Designing a nanobody against ketosteroid isomerase

Our target is ketosteroid isomerase from Niastella yeongjuensis. The site spans several strands, one side of a helix and the neighboring loops.

The target sequence is: MLKNQALIKLAYVAFNARNIDAILEVMHPEVKWPMAWGGGYANGHDEVRDYWEKQWKELDPHVTPVGFRERENGTLEVEVAQLVKDLAGNILFDGKVFHVYVINDGLLQRMEIEQ

The starting nanobody is: QVQLVESGGGLVQAGGSLRLSCAASGRTVNIFNMGWFRQAPGKEREIVGAINLLFGSTYYADSVRGRVTISRDYAQNTVYLQMNSLKPEDTAVYYCAASRSLIRDENISESDFDYWGQGTQVTVSS

Backbone model:
Amino acid sequence: MLKNQALIKLAYVAFNARNIDAILEVMHPEVKWPMAWGGGYANGHDEVRDYWEKQWKELDPHVTPVGFRERENGTLEVEVAQLVKDLAGNILFDGKVFHVYVINDGLLQRMEIEQ
Amino acid sequence: QVQLVESGGGLVQAGGSLRLSCAASGRTVNIFNMGWFRQAPGKEREIVGAINLLFGSTYYADSVRGRVTISRDYAQNTVYLQMNSLKPEDTAVYYCAASRSLIRDENISESDFDYWGQGTQVTVSS
Repeated sequence: MLKNQALIKLAYVAFNARNIDAILEVMHPEVKWPMAWGGGYANGHDEVRDYWEKQWKELDPHVTPVGFRERENGTLEVEVAQLVKDLAGNILFDGKVFHVYVINDGLLQRMEIEQ
Repeated sequence: QVQLVESGGGLVQAGGSLRLSCAASGRTVNIFNMGWFRQAPGKEREIVGAINLLFGSTYYADSVRGRVTISRDYAQNTVYLQMNSLKPEDTAVYYCAASRSLIRDENISESDFDYWGQGTQVTVSS
């Protein structure tokens, strides 16, 4: 699915540039974006913006897609090289995770993080 | 290899407060989570709370919710457990734990954690 891969690559470029408006333009208005523990999501554009703005006050994450796979259930799996630093530049995380997307109407609607 | 050292335990009166510290050393890159467990005499070790170090989100067990706060110092690789309104039922050995696994389940258990400290005693007198 080359069109969906391009959509996700644009979202990651925008994320790494801290361009929230550009990321939200490719997200469904009812997007569900995972937050860690609690099983919860940031729901919709306002909550996603609030979540990332708070995160970036303490953390400097960077995401690089290194592989794409369409799963049998129609979701798009992205292998992601994730680098997270604190604001002083110390590396807190440098490793791989998987982002699994549901895409509807050409927009990112839901993501899950897996290892 | 990650080493975890707890400190700050002791004796405190019911209704009092205590702050525990957990200093992490060694290969601390790629630690997703740090948390606190406790074990009262004759009981199973249970989760108190945890913090995800990539996202900054926290989890607290129902038995302590509203009375504890977990916070982090990135520069010192240290996680704190602030405990308030302590009860005799909070008497236990408190353990710091760390994990390199992404934990997204609300039912966090000790099997989700790879590294453990030796524990620090908290005693709450009535």

Numbering runs sequentially along each chain, without an antibody scheme. Every structure and change in binding here is computed rather than measured. Each mutant is made from, and compared with, the best design so far, which we call the incumbent.

We begin with S57T in CDR2, where the serine only grazes target A36 and W37. Affinity is expected to stay about the same, so serine remains. Threonine hydrogen-bonds to the backbone of target A36 and rests against Y51, evidently to little effect.

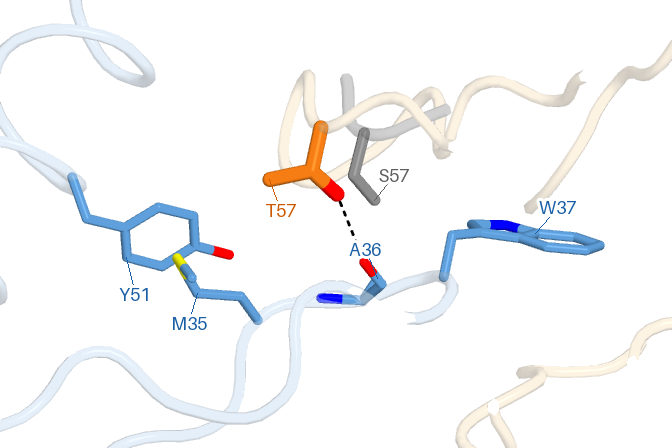
S57T is shown near target M35, A36, W37 and Y51, with the old side chain gray, the new one orange and target residues blue. Only one of the repeated predictions is pictured each time, with dashes for its possible hydrogen bonds; the text counts only contacts that most of the models share.

N52K replaces a CDR2 asparagine lying against target A36 and W37. This is expected to reduce affinity. No reliable pose emerges, but a long, charged lysine may be hard to fit beside this loop.

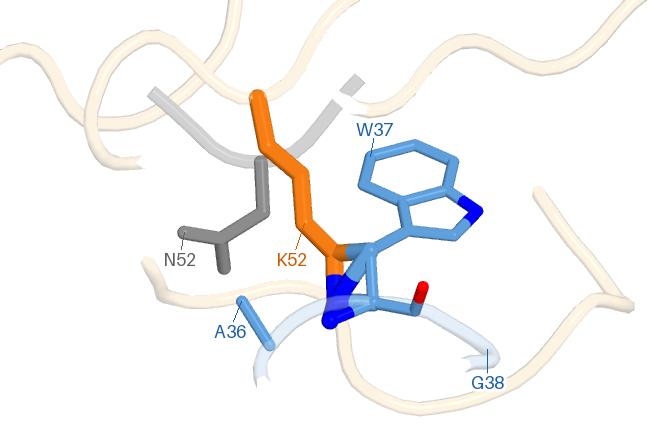
N52K is shown with target A36, W37 and G38.

A50M changes another CDR2 neighbor of target W37. The mutant is expected to reduce affinity sharply. Its pose is uncertain; plausibly, the space beside the tryptophan admits a methyl group and little more.

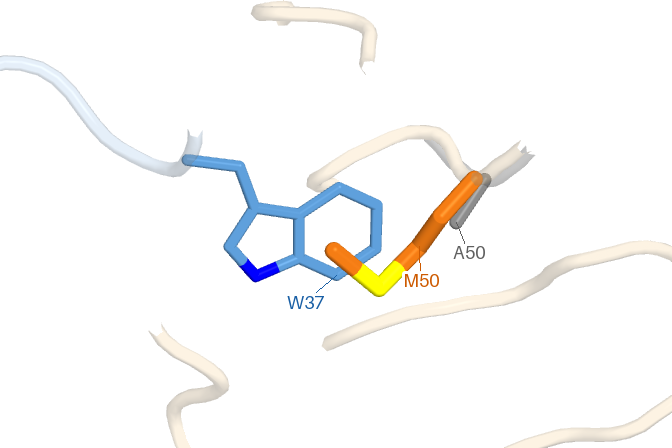
A50M is laid onto the incumbent's pose beside target W37.

F55Y adds a hydroxyl to a CDR2 ring touching target A36, Y51 and I113. It is expected to enhance affinity greatly and becomes the incumbent. Tyrosine contacts target Q82 and I113, hydrogen-bonds to Q82, and bonds through its backbone to target Q55. Binder S57 also engages target M35. The likely lesson is that this partly polar spot welcomes a polar tip.

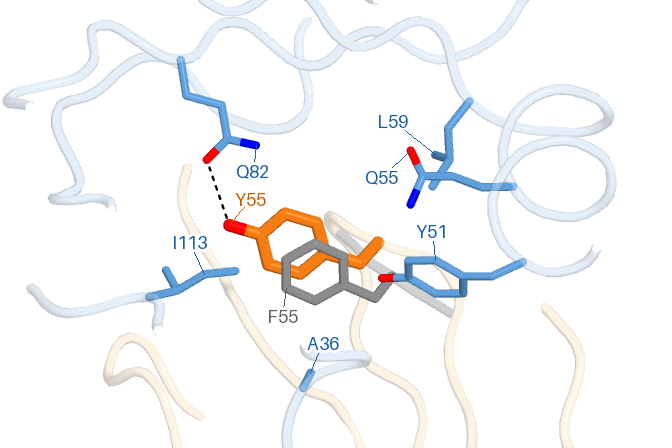
F55Y is shown among target A36, Y51, Q55, Q82 and I113.

In CDR3, L102M replaces a leucine lying along target I113, E114 and Q115. We expect it to reduce affinity. Methionine keeps the backbone hydrogen bond to Q115 but loses E114, suggesting that branched, less flexible leucine fits better.

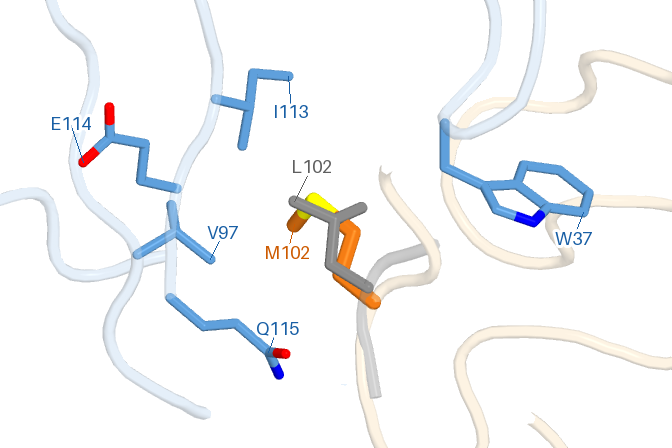
L102M is shown with target I113, E114 and Q115.

V29A trims a CDR1 valine that only brushes target I91, L92 and F93. A large reduction in affinity is expected, and the mutant cannot be placed reliably. Such light contacts do not explain this; perhaps valine supports the loop's shape.

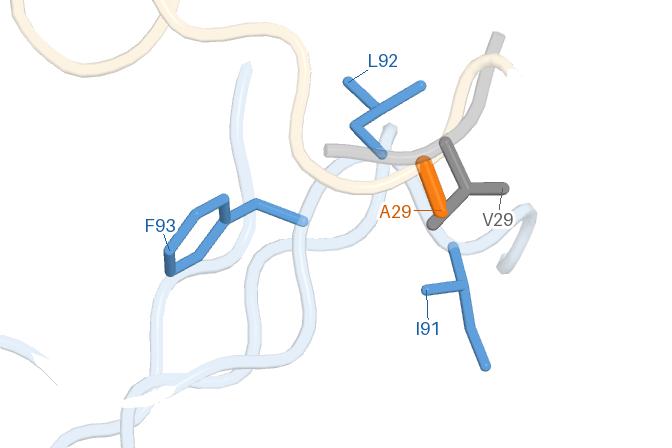
V29A is shown beside target I91, L92 and F93.

S57D revisits the serine, which now touches target M35 and bonds to its backbone. The replacement is expected to enhance affinity, and we carry it forward. Like threonine, aspartate bonds to the backbone of target A36 and touches Y51. It also hydrogen-bonds to Y51 and, through its own backbone, to W37, while binder Y74 gains a bond to target E58. A carboxylate is a good partner for a tyrosine hydroxyl, which may explain the difference.

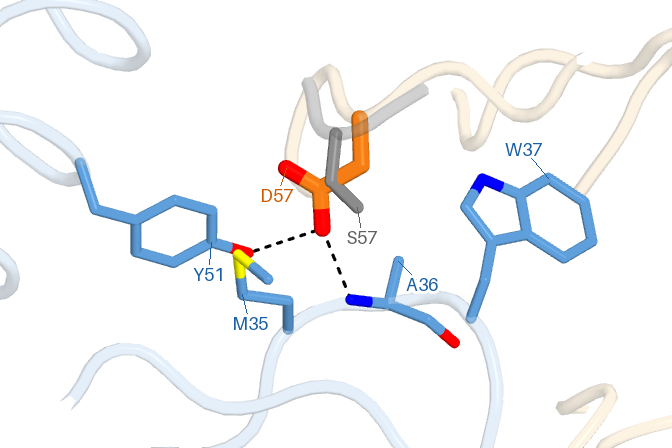
S57D is shown with target M35, A36, W37 and Y51.

L53I moves the branch point of a CDR2 residue that skims target L59 and L92. Expected affinity is essentially unchanged, and the incumbent stands. Isoleucine settles against target L92 while binder Y55 loses its packing on target Q82, possibly an even trade.

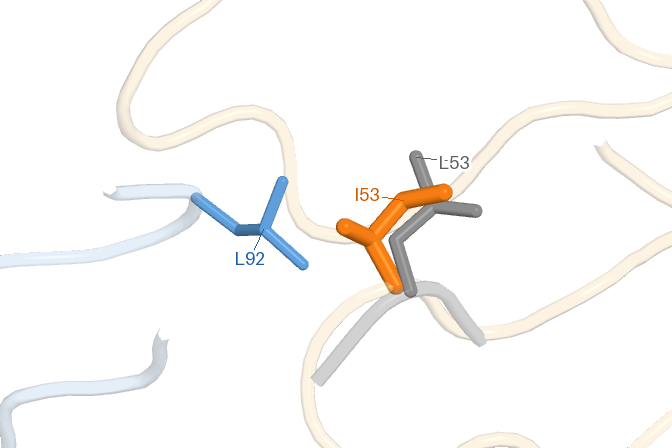
L53I is shown beside target L92.

N107D puts a charge on a CDR3 residue with no lasting target contact. It is expected to leave affinity much as it is, and is not kept. Aspartate finds no steady partner either, which probably explains the indifference.

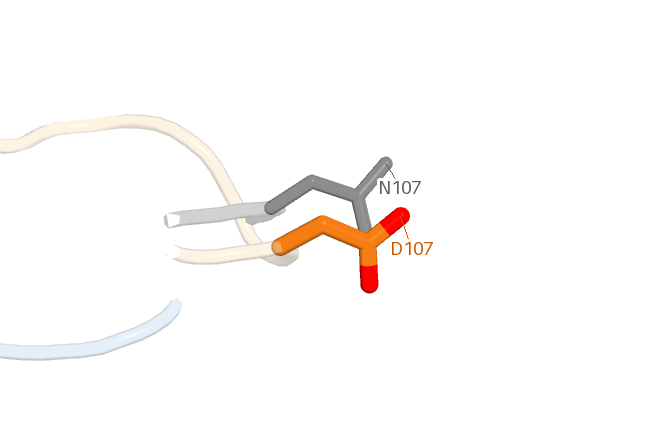
N107D is shown with no target residue close enough to draw.

G56D adds a side chain where CDR2 passes lightly by target L59. This is expected to reduce affinity severely. Without a trustworthy pose, we can only infer that the turn needs glycine's small size or backbone freedom, or that nearby target E58 repels the acid.

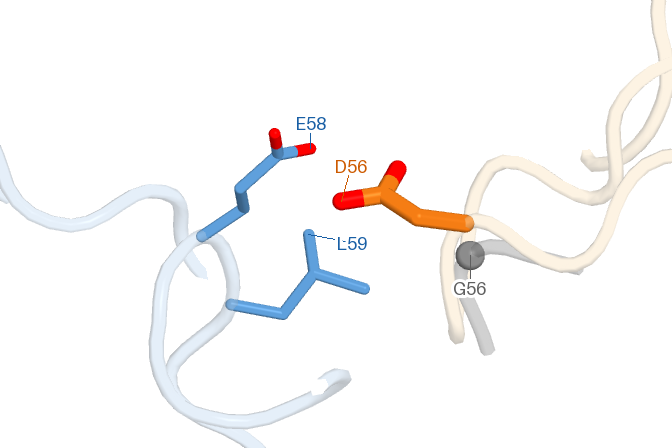
G56D is laid onto the incumbent's pose near target E58 and L59.

N33I replaces a CDR1 asparagine resting on target W37. Here we expect a steep reduction in affinity. Isoleucine still touches W37, and binder L102 loses target E114, hardly a full explanation. Asparagine's shape or polarity may matter beside the indole ring.

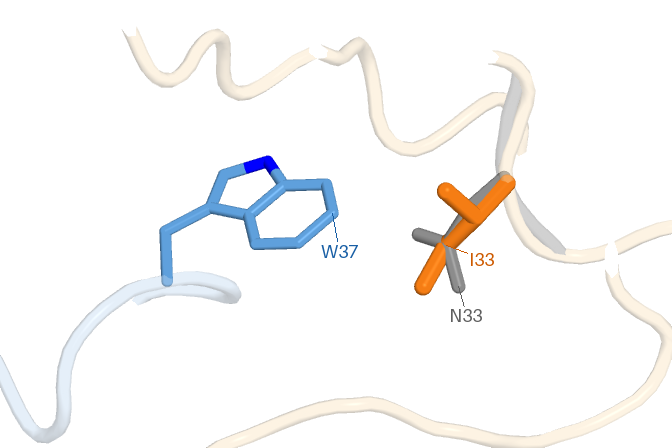
N33I is shown against target W37.

L54Y enlarges a CDR2 residue that leans on target F93. The mutant is expected to reduce affinity greatly. Tyrosine reaches target V84, L92 and F93 and bonds to the L92 backbone, and binder R72 gains a salt bridge to target E58. However, binder Y74 loses E58, and Y55 loses its packing on target Q82. The bulky ring probably gains contacts by displacing its neighbors.

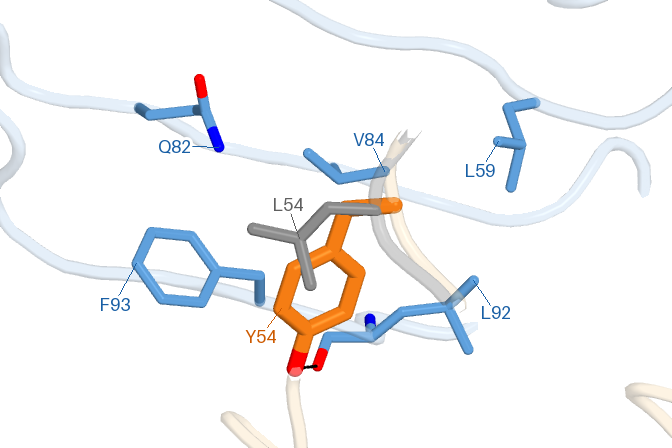
L54Y is shown among target Q82, V84, L92 and F93.

N52H puts a ring where asparagine meets target A36 and W37. It is expected to reduce affinity. Histidine keeps those contacts, but binder Y55 loses target Q82 and binder Y74 its bond to target E58. As with lysine, extra bulk seems the likely problem.

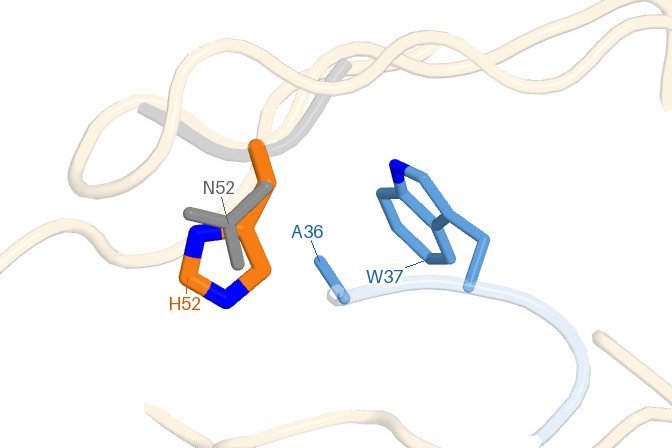
N52H is shown with target A36 and W37.

N30K/N52S/L53I changes CDR1 and CDR2 together. Binder N30 touches target F93 and bonds to the backbones of L92 and D94; N52 meets target A36 and W37, and L53 skims target L59 and L92. The combination is expected to enhance affinity and becomes the incumbent. K30 lies against target D94 and keeps the bond to its backbone, S52 touches target W37, and I53 meets target L92. Elsewhere, binder V29 pairs backbones with target D94, F32 reaches target V97, and R104 bonds to the target's A36 backbone, although Y55 loses target Q82. The loops may have settled into a better fit. L53I alone was neutral, and no single replacement can take the credit.

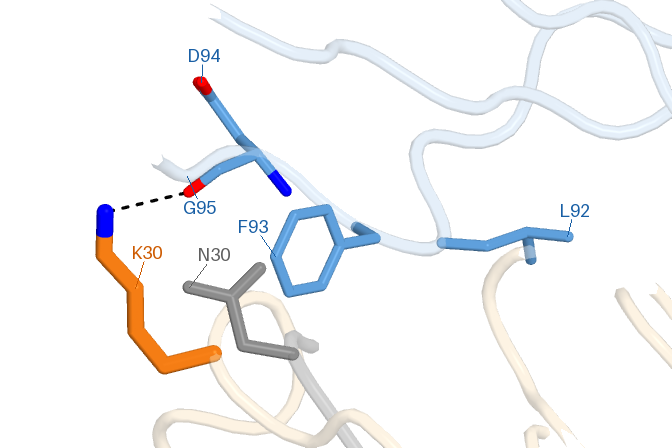
N30K is shown beside target L92, F93, D94 and G95.

Y55Q removes a ring that now contacts target A36 and I113. We expect about the same affinity, so tyrosine stays. Glutamine keeps A36 and the backbone bond to target Q55, and adds hydrogen bonds to target Y51 and the P34 backbone. Binder R104 loses its bonds to target M35 and A36. This fits the idea that a polar tip matters more here than a ring.

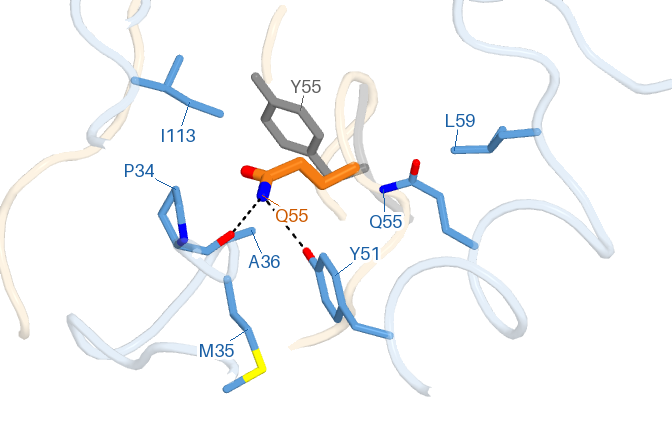
Y55Q is shown among target P34, A36, Y51, Q55 and I113.

L54F/Y55F/D57S alters the leucine on target F93, the tyrosine on target A36 and I113, and the aspartate bonded to target A36, W37 and Y51. Together these are expected to reduce affinity. F54 spreads across target Q82, F93, V97 and I113, and F55 keeps tyrosine's contacts. S57 bonds only to target W37, while binder R104 shifts from target A36 toward P34, G38 and G39. Lost polar groups or crowding at position 54 could be responsible; we cannot separate them.

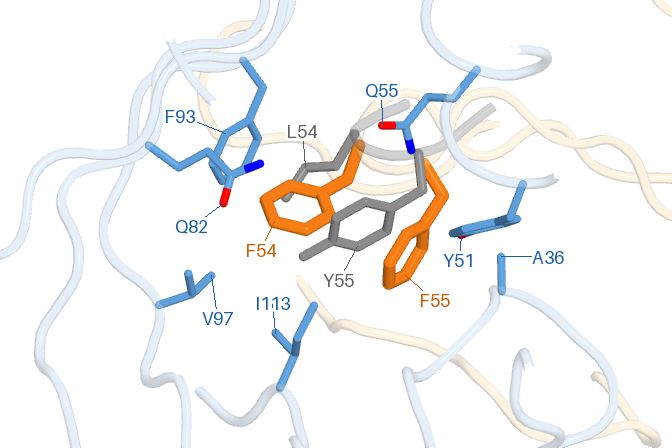
L54F/Y55F is shown with target A36, Q82, F93, V97 and I113.

R104T shortens a CDR3 arginine that hydrogen-bonds to the backbone of target M35 and A36. The replacement is expected to reduce affinity. Threonine scarcely reaches target G38 and I113, and binder Y55 loses target A36. Arginine's length probably lets it deliver hydrogen bonds that threonine cannot.

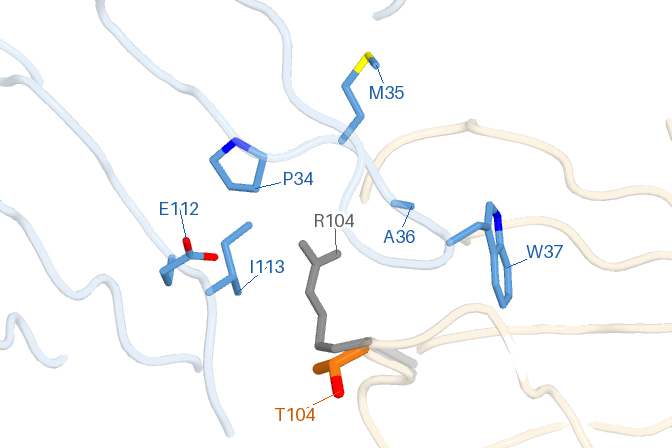
R104T is shown near target M35, A36, W37 and I113.

The best design therefore carries N30K/N52S/L53I/F55Y/S57D. It is expected to enhance affinity greatly over the start, and its interface is predicted with confidence.

Its sequence is: QVQLVESGGGLVQAGGSLRLSCAASGRTVKIFNMGWFRQAPGKEREIVGAISILYGDTYYADSVRGRVTISRDYAQNTVYLQMNSLKPEDTAVYYCAASRSLIRDENISESDFDYWGQGTQVTVSS

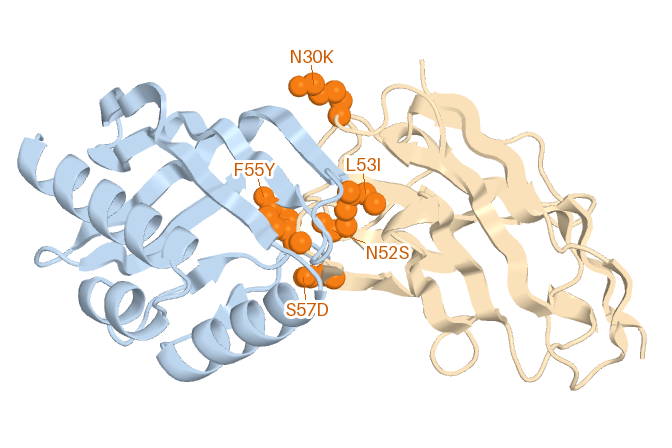
The final complex is shown with the target pale blue, the binder pale orange and the changed side chains as orange spheres.

So what does this target want? Around target W37, the predictions favor compact binder residues: alanine at 50, asparagine at 33, and serine or asparagine at 52. They favor aspartate at 57 and arginine at 104 to hydrogen-bond with that loop's backbone, with aspartate also engaging target Y51. Binder position 55 does best with a polar tip, from tyrosine or glutamine.

Along the target's strands, the predictions favor branched aliphatic side chains, with binder V29 and L54 on target F93, and L102 along target I113 to Q115. They also favor keeping glycine at 56 and avoiding extra bulk at 50, 52 and 54, even when a larger residue makes more contacts.